The target is a thiol-disulfide isomerase-like thioredoxin from Belliella.

Target sequence: MLQELKTDTLQNLIKENEKVVVQYGATWCGNCRIMKPKMKRLSNDYEGITFLYVDAEKLPESRKLASVTNLPTFATFSGGSLVNQIQTNKEEALKTLIDEIANN

Starting minibinder sequence: GLTQEQREYFLEQVRAFKKKLDELIAEGASEEEIEKLFSQHDEMNRLYFKEQGFSEEQREELMAMYDLVV

In silico complex, binder last:
Amino acid sequence: MLQELKTDTLQNLIKENEKVVVQYGATWCGNCRIMKPKMKRLSNDYEGITFLYVDAEKLPESRKLASVTNLPTFATFSGGSLVNQIQTNKEEALKTLIDEIANN
Amino acid sequence: GLTQEQREYFLEQVRAFKKKLDELIAEGASEEEIEKLFSQHDEMNRLYFKEQGFSEEQREELMAMYDLVV
């Protein structure tokens, strides 16, 4: 399941969940609309990983937890810390990012 | 809500973007060229939405129109 955050609470969620994947996006972002269904599909392929969508213009404190300079940005968190991030339109690159935290 | 003029302007821009996208695809453009076109259109929308001060509901209405075209 891909959960969209309504409140600026990503800090809490990365502390409460051992493995987290975030898609940072915004309403104006067509690339984000392309990638969001791919994130949703991938969320069904992994157990023990929390998949989140964060609007980077509405949720500034959640945005600060990664280096979001362009959208979409995908970030992985493990044990409460940022592990890696990428900007991509390719599902294969997104899967590789997620696999990095899924294997540990 | 949105004025008819605001809707027509946005739709004109989305259709122009779609035409350019279809042309690039037909020409066999690289994935990088296609990504650049999307990024340029995304930036245009970011500025337009900011300058107009659209509410969340108005932005969702516009992007529903985007989804029908693109």

All structures and binding effects described here are computational predictions, with no experimental measurement behind them.

Once Glu60Tyr is introduced, the starting design becomes a weaker binder in the prediction and so remains the baseline. Glu60, on binder helix 3, only grazes target Thr27, and the tyrosine variant cannot be placed reliably on the target. So slight an original contact does not explain the loss.

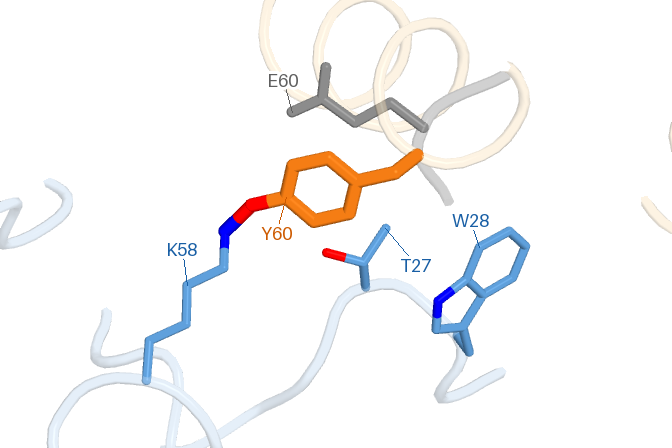
Glu60Tyr is shown with target Thr27, Trp28 and Lys58; in all close-ups the old side chain is gray, the new one orange and the target's residues blue. These views use one predicted model apiece and draw its polar contacts as dashes; the text counts only contacts that most of the models share.

For the Asp67His+Leu68Ala mutant, predicted binding is diminished, and the baseline is unchanged. On helix 3, Asp67 forms a salt bridge with target Arg33, while Leu68 makes no consistent target contact. The variant's binding geometry is uncertain. Removing the charge that pairs with Arg33 is a plausible cause, but neither substitution is tested alone.

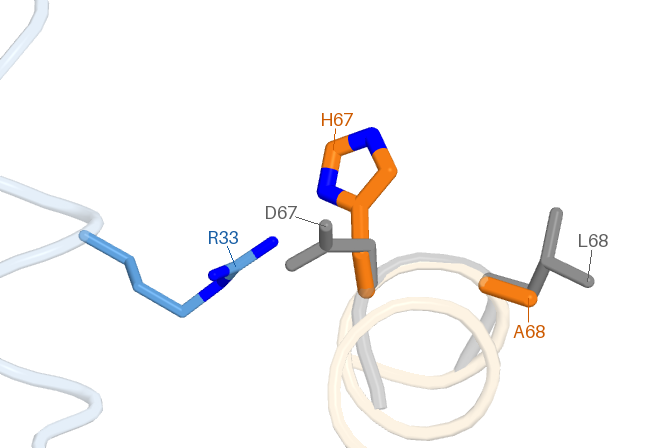
Asp67His+Leu68Ala is overlaid on the earlier design's pose, with target Arg33.

Glu35Arg is likely to be highly beneficial for binding, and this design becomes the baseline. Glu35, on helix 2, rests against target Asn89, whereas the longer arginine lies along Gln87, Thr88 and Asn89. Binder Glu31 also gains hydrogen bonds to Thr88 and the Asn89 backbone, although binder Arg59 loses its salt bridge with target Glu57. Closer engagement of this polar loop appears to outweigh that loss.

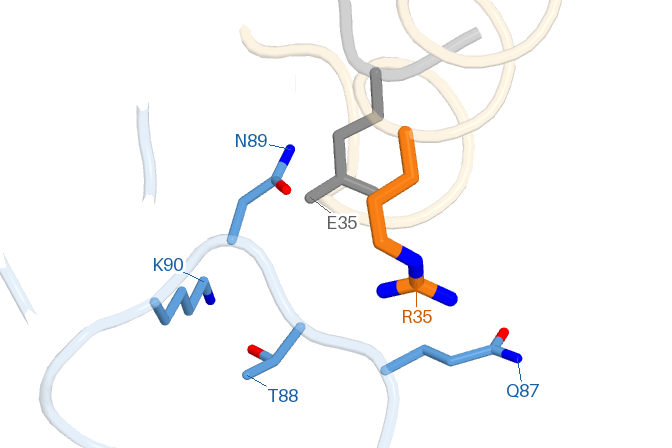
Glu35Arg is shown with target Gln87, Thr88, Asn89 and Lys90.

The prediction for Asp42Met is a large loss in affinity, and the substitution is discarded. Asp42, on helix 2, sits against target Trp28 and Cys29 and hydrogen-bonds to the backbone of Gly30 and Asn31. These two residues begin a target helix, where exposed backbone NH groups suit a carboxylate. Methionine cannot cap a helix in this way, which may be why no dependable complex emerges.

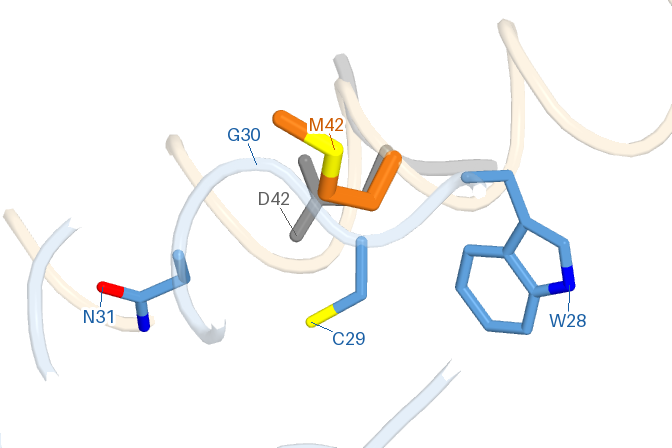
Asp42Met is overlaid on the earlier design's pose, with target Trp28, Cys29, Gly30 and Asn31.

Next is Glu31Lys, which greatly worsens modelled binding and is not retained. Glu31, on helix 2, hydrogen-bonds to target Thr88 and the Asn89 backbone and lies against Lys90. Lys31 still touches Lys90 and bonds to Asn89 through its own backbone, but the Thr88 hydrogen bond disappears, as does the contact of binder Arg35 with Thr88. Losing the acceptor group and placing a positive charge beside Lys90 probably both contribute.

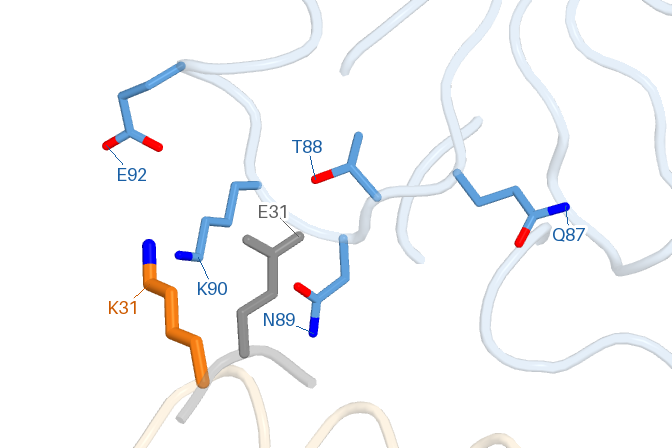
Glu31Lys is shown with target Gln87, Thr88, Asn89, Lys90 and Glu92.

The Glu31Ser+Phe38Leu form of the binder is expected to grip the target far less tightly, so the baseline stands. Its position on the target is poorly defined. Serine is probably too short to reproduce the hydrogen bonds of Glu31, and leucine offers less surface than Phe38, which lies on helix 2 against target Asn31 and Ile34. The two effects cannot be separated.

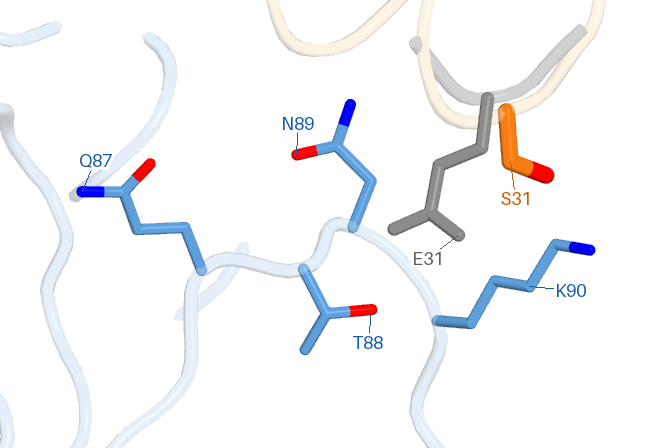
Glu31Ser is shown with target Gln87, Thr88, Asn89 and Lys90, with the variant overlaid on the earlier design's pose.

With Ile34Val+Asp42Ser introduced, the design becomes a much weaker predicted binder and is set aside. Binder Ile34, on helix 2, only brushes target Asn89, whereas Asp42 bonds to the backbone of Gly30 and Asn31. No reliable binding mode is found. Given the result for Asp42Met, loss of the carboxylate is the likelier cause, although the valine may contribute.

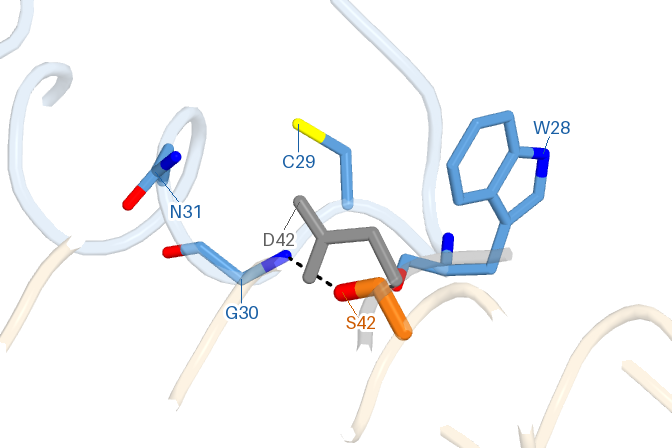
Asp42Ser is shown with target Trp28, Cys29, Gly30 and Asn31.

In the Met44Phe+Arg59Lys mutant, computed binding is enhanced, and both substitutions enter the baseline. Position 44, on helix 2, has no persistent target contact as either residue, and Lys59, on helix 3, touches target Thr27 as the arginine did. The gain appears at binder Asn45, which now lies against target Trp28 and hydrogen-bonds to its backbone. A small adjustment of the helices could account for this, but neither substitution can be credited individually.

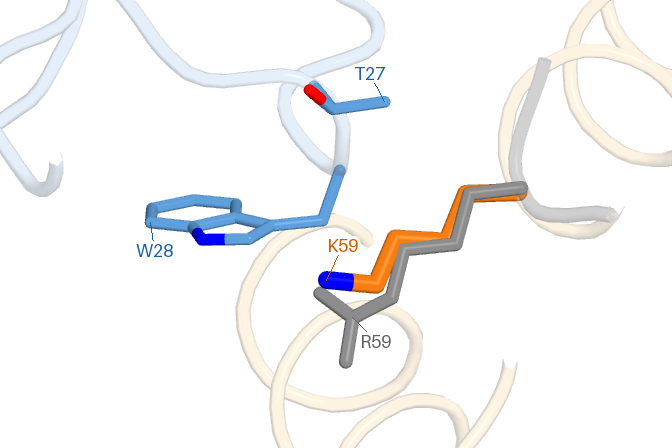
Arg59Lys is shown with target Thr27 and Trp28.

Ser39Asn is likely to benefit binding relative to the baseline and is carried forward. Ser39, on helix 2, makes no lasting contact with the target, while asparagine just reaches the loop residues Asn70 and Leu71. The longer polar side chain may fill a little space at the edge of the interface, though such light contact explains the gain only in part.

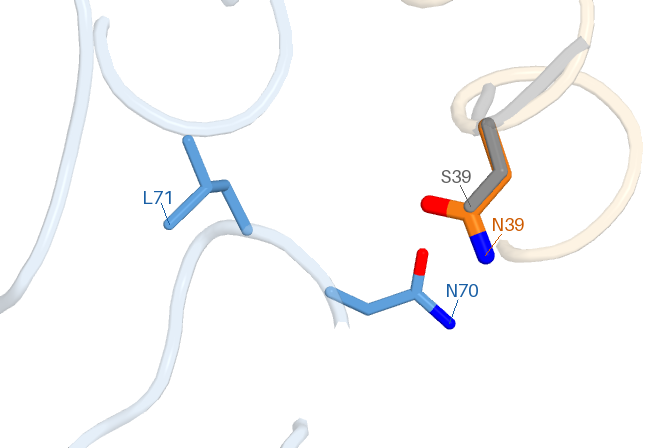
Ser39Asn is shown with target Asn70 and Leu71.

For Lys59His, the prediction is no real difference in affinity, and lysine stays in the baseline. Histidine keeps the contact with target Thr27 and adds a hydrogen bond to it, and binder Tyr66 gains contact with target Ile34. Binder Glu56, however, loses its own hydrogen bond to Thr27 and its packing against target Lys58. These changes appear to cancel.

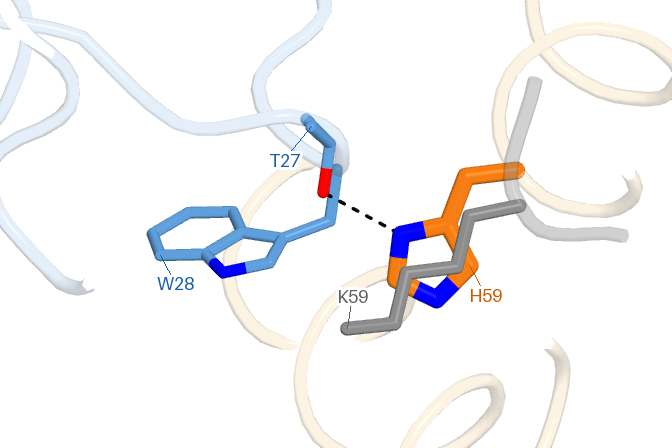
Lys59His is shown with target Thr27 and Trp28.

The next substitution, Phe38Trp, worsens predicted binding and is dropped. Tryptophan retains the contacts of phenylalanine with target Asn31 and Ile34 and extends to Gly30, but binder Arg35 loses contact with Thr88 and Asn89. The larger ring may shift helix 2 away from that loop, costing more than the added surface provides.

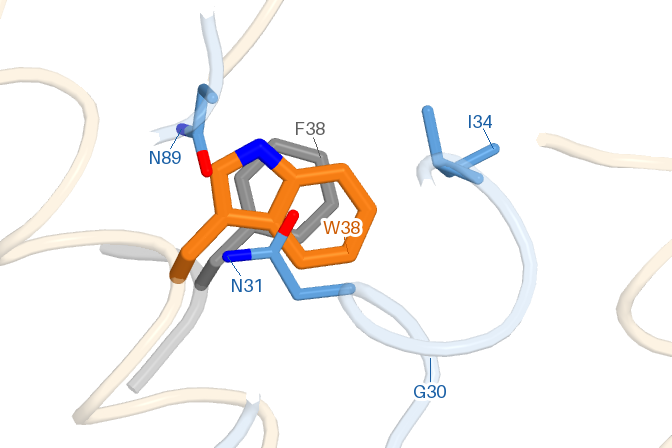
Phe38Trp is shown with target Gly30, Asn31, Ile34 and Asn89.

The Met63Phe form is modelled to hold the target less tightly, leaving the baseline as it is. Met63, on helix 3, lies against target Trp28 and Arg33, and phenylalanine additionally reaches Cys29 and Gly30. Binder Lys59 trades packing against Thr27 for a hydrogen bond, Tyr66 gains contact with target Ile34, and Glu56 loses its Thr27 hydrogen bond and its packing against Lys58. Similar shifts accompany the neutral Lys59His, so the contacts do not settle the cause. The rigid ring may simply fit less well than flexible methionine.

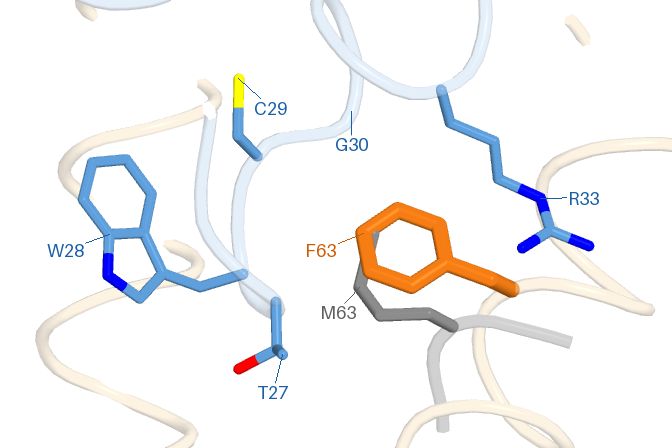
Met63Phe is shown with target Thr27, Trp28, Cys29, Gly30 and Arg33.

Once Asp42Trp+Arg46Trp is introduced, the binder is predicted to be far weaker, and neither substitution is kept. Both original residues face target Trp28 from helix 2, and the variant has no well-defined placement. It lacks the carboxylate that bonds to Gly30 and Asn31, and two bulky rings may also crowd the surface around Trp28.

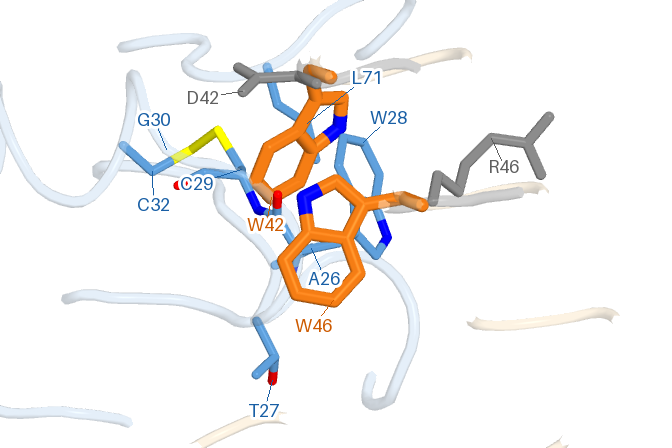
Asp42Trp+Arg46Trp is overlaid on the earlier design's pose, with target Ala26, Thr27, Trp28, Cys29, Gly30, Cys32 and Leu71.

In the single mutant Arg46Trp, computed binding is sharply diminished, and the baseline keeps arginine. The substitution is thus unfavorable even with Asp42 present. Trp46 still touches target Trp28, but binder Arg35 loses contact with Thr88 and Asn89. As with Phe38Trp, added bulk on helix 2 may disturb its seating against that loop, and the lost positive charge could also matter.

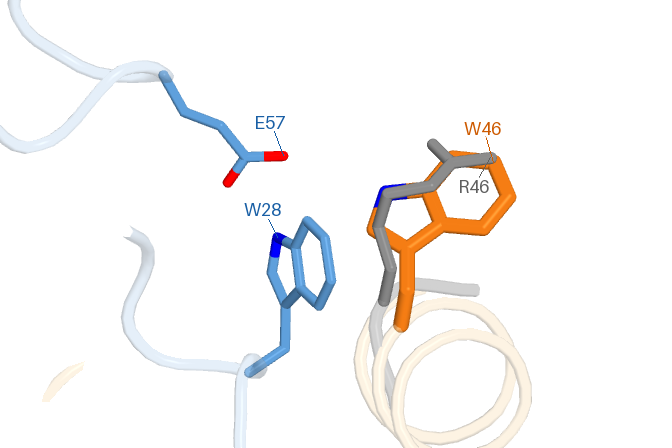
Arg46Trp is shown with target Trp28 and Glu57.

Glu56Leu is likely to be detrimental to binding and is not adopted. Glu56, on helix 3, hydrogen-bonds to target Thr27 and lies against Lys58, with which it forms a salt bridge. Leucine can make neither polar interaction and only skims both residues, suggesting that this site calls for an acidic partner.

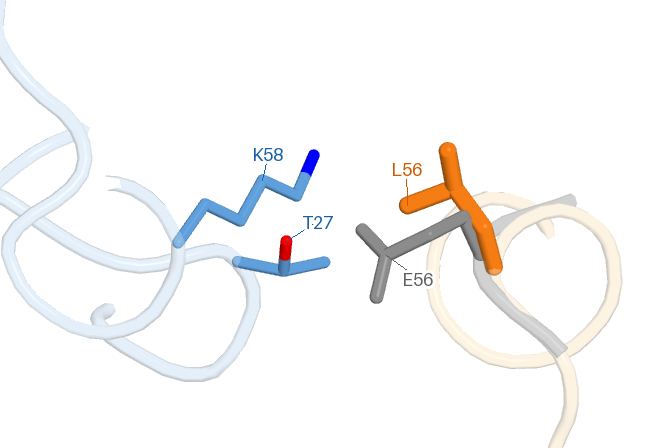
Glu56Leu is shown with target Thr27 and Lys58.

Asp42Gly probably brings a large loss in affinity, and the baseline is retained. Glycine has no side chain to meet target Trp28 and Cys29 or to bond to the Gly30 and Asn31 backbone, and the modelled complex is unreliable. Because both removing and enlarging the side chain are unfavorable, the common factor appears to be loss of the carboxylate.

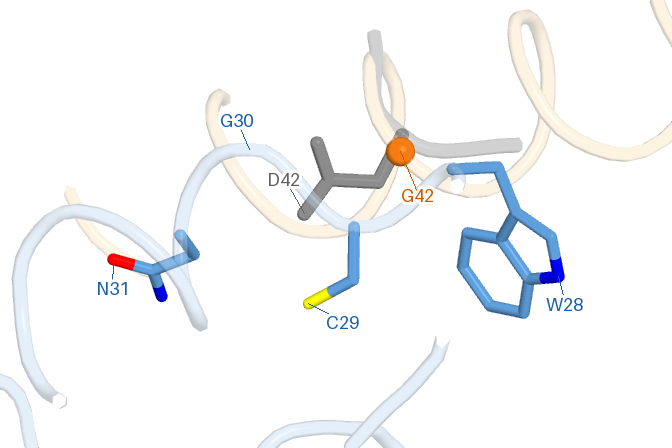
Asp42Gly is overlaid on the earlier design's pose, with target Trp28, Cys29, Gly30 and Asn31.

The best design overall is Glu35Arg+Ser39Asn+Met44Phe+Arg59Lys. It is predicted to bind far better than the starting design, and its interface is modelled with confidence.

Final sequence: GLTQEQREYFLEQVRAFKKKLDELIAEGASEEEIRKLFNQHDEFNRLYFKEQGFSEEQKEELMAMYDLVV

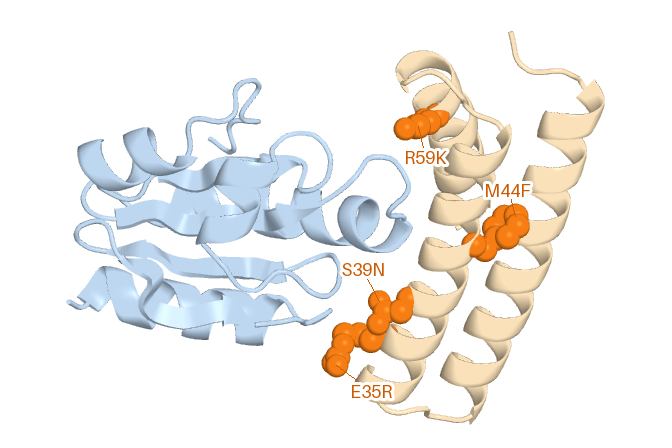
The whole final complex is shown with the target in pale blue, the binder in pale orange and the side chains that differ from the start as orange spheres.

For this target, the predictions favor a binder whose helix 2 spans the Trp28 to Asn31 segment and the Thr88 to Lys90 loop. Binder Asp42 supplies a short, charged acceptor for the Gly30 and Asn31 backbone, and every design lacking it fares far worse. The loop favors an acidic acceptor at binder position 31 and the long arginine at position 35. Binder Phe38 provides a moderately sized ring against target Asn31 and Ile34, while Asn45, Arg46 and Phe49 surround target Trp28. Asparagine is preferred to serine at position 39.

On helix 3, the predictions favor acidic residues opposite the target's positive charges, with Glu56 meeting Lys58 and both Glu60 and Asp67 meeting Arg33 in the final model. Flexible Met63 suits the surface between target Trp28 and Arg33, Tyr66 covers Gly30, and position 59 accepts lysine or histidine beside Thr27. The changes that the predictions argue against are removing these carboxylates, reversing the charge at position 31, and introducing bulkier aromatic residues at positions 38, 46 or 63, even where they touch more of the target.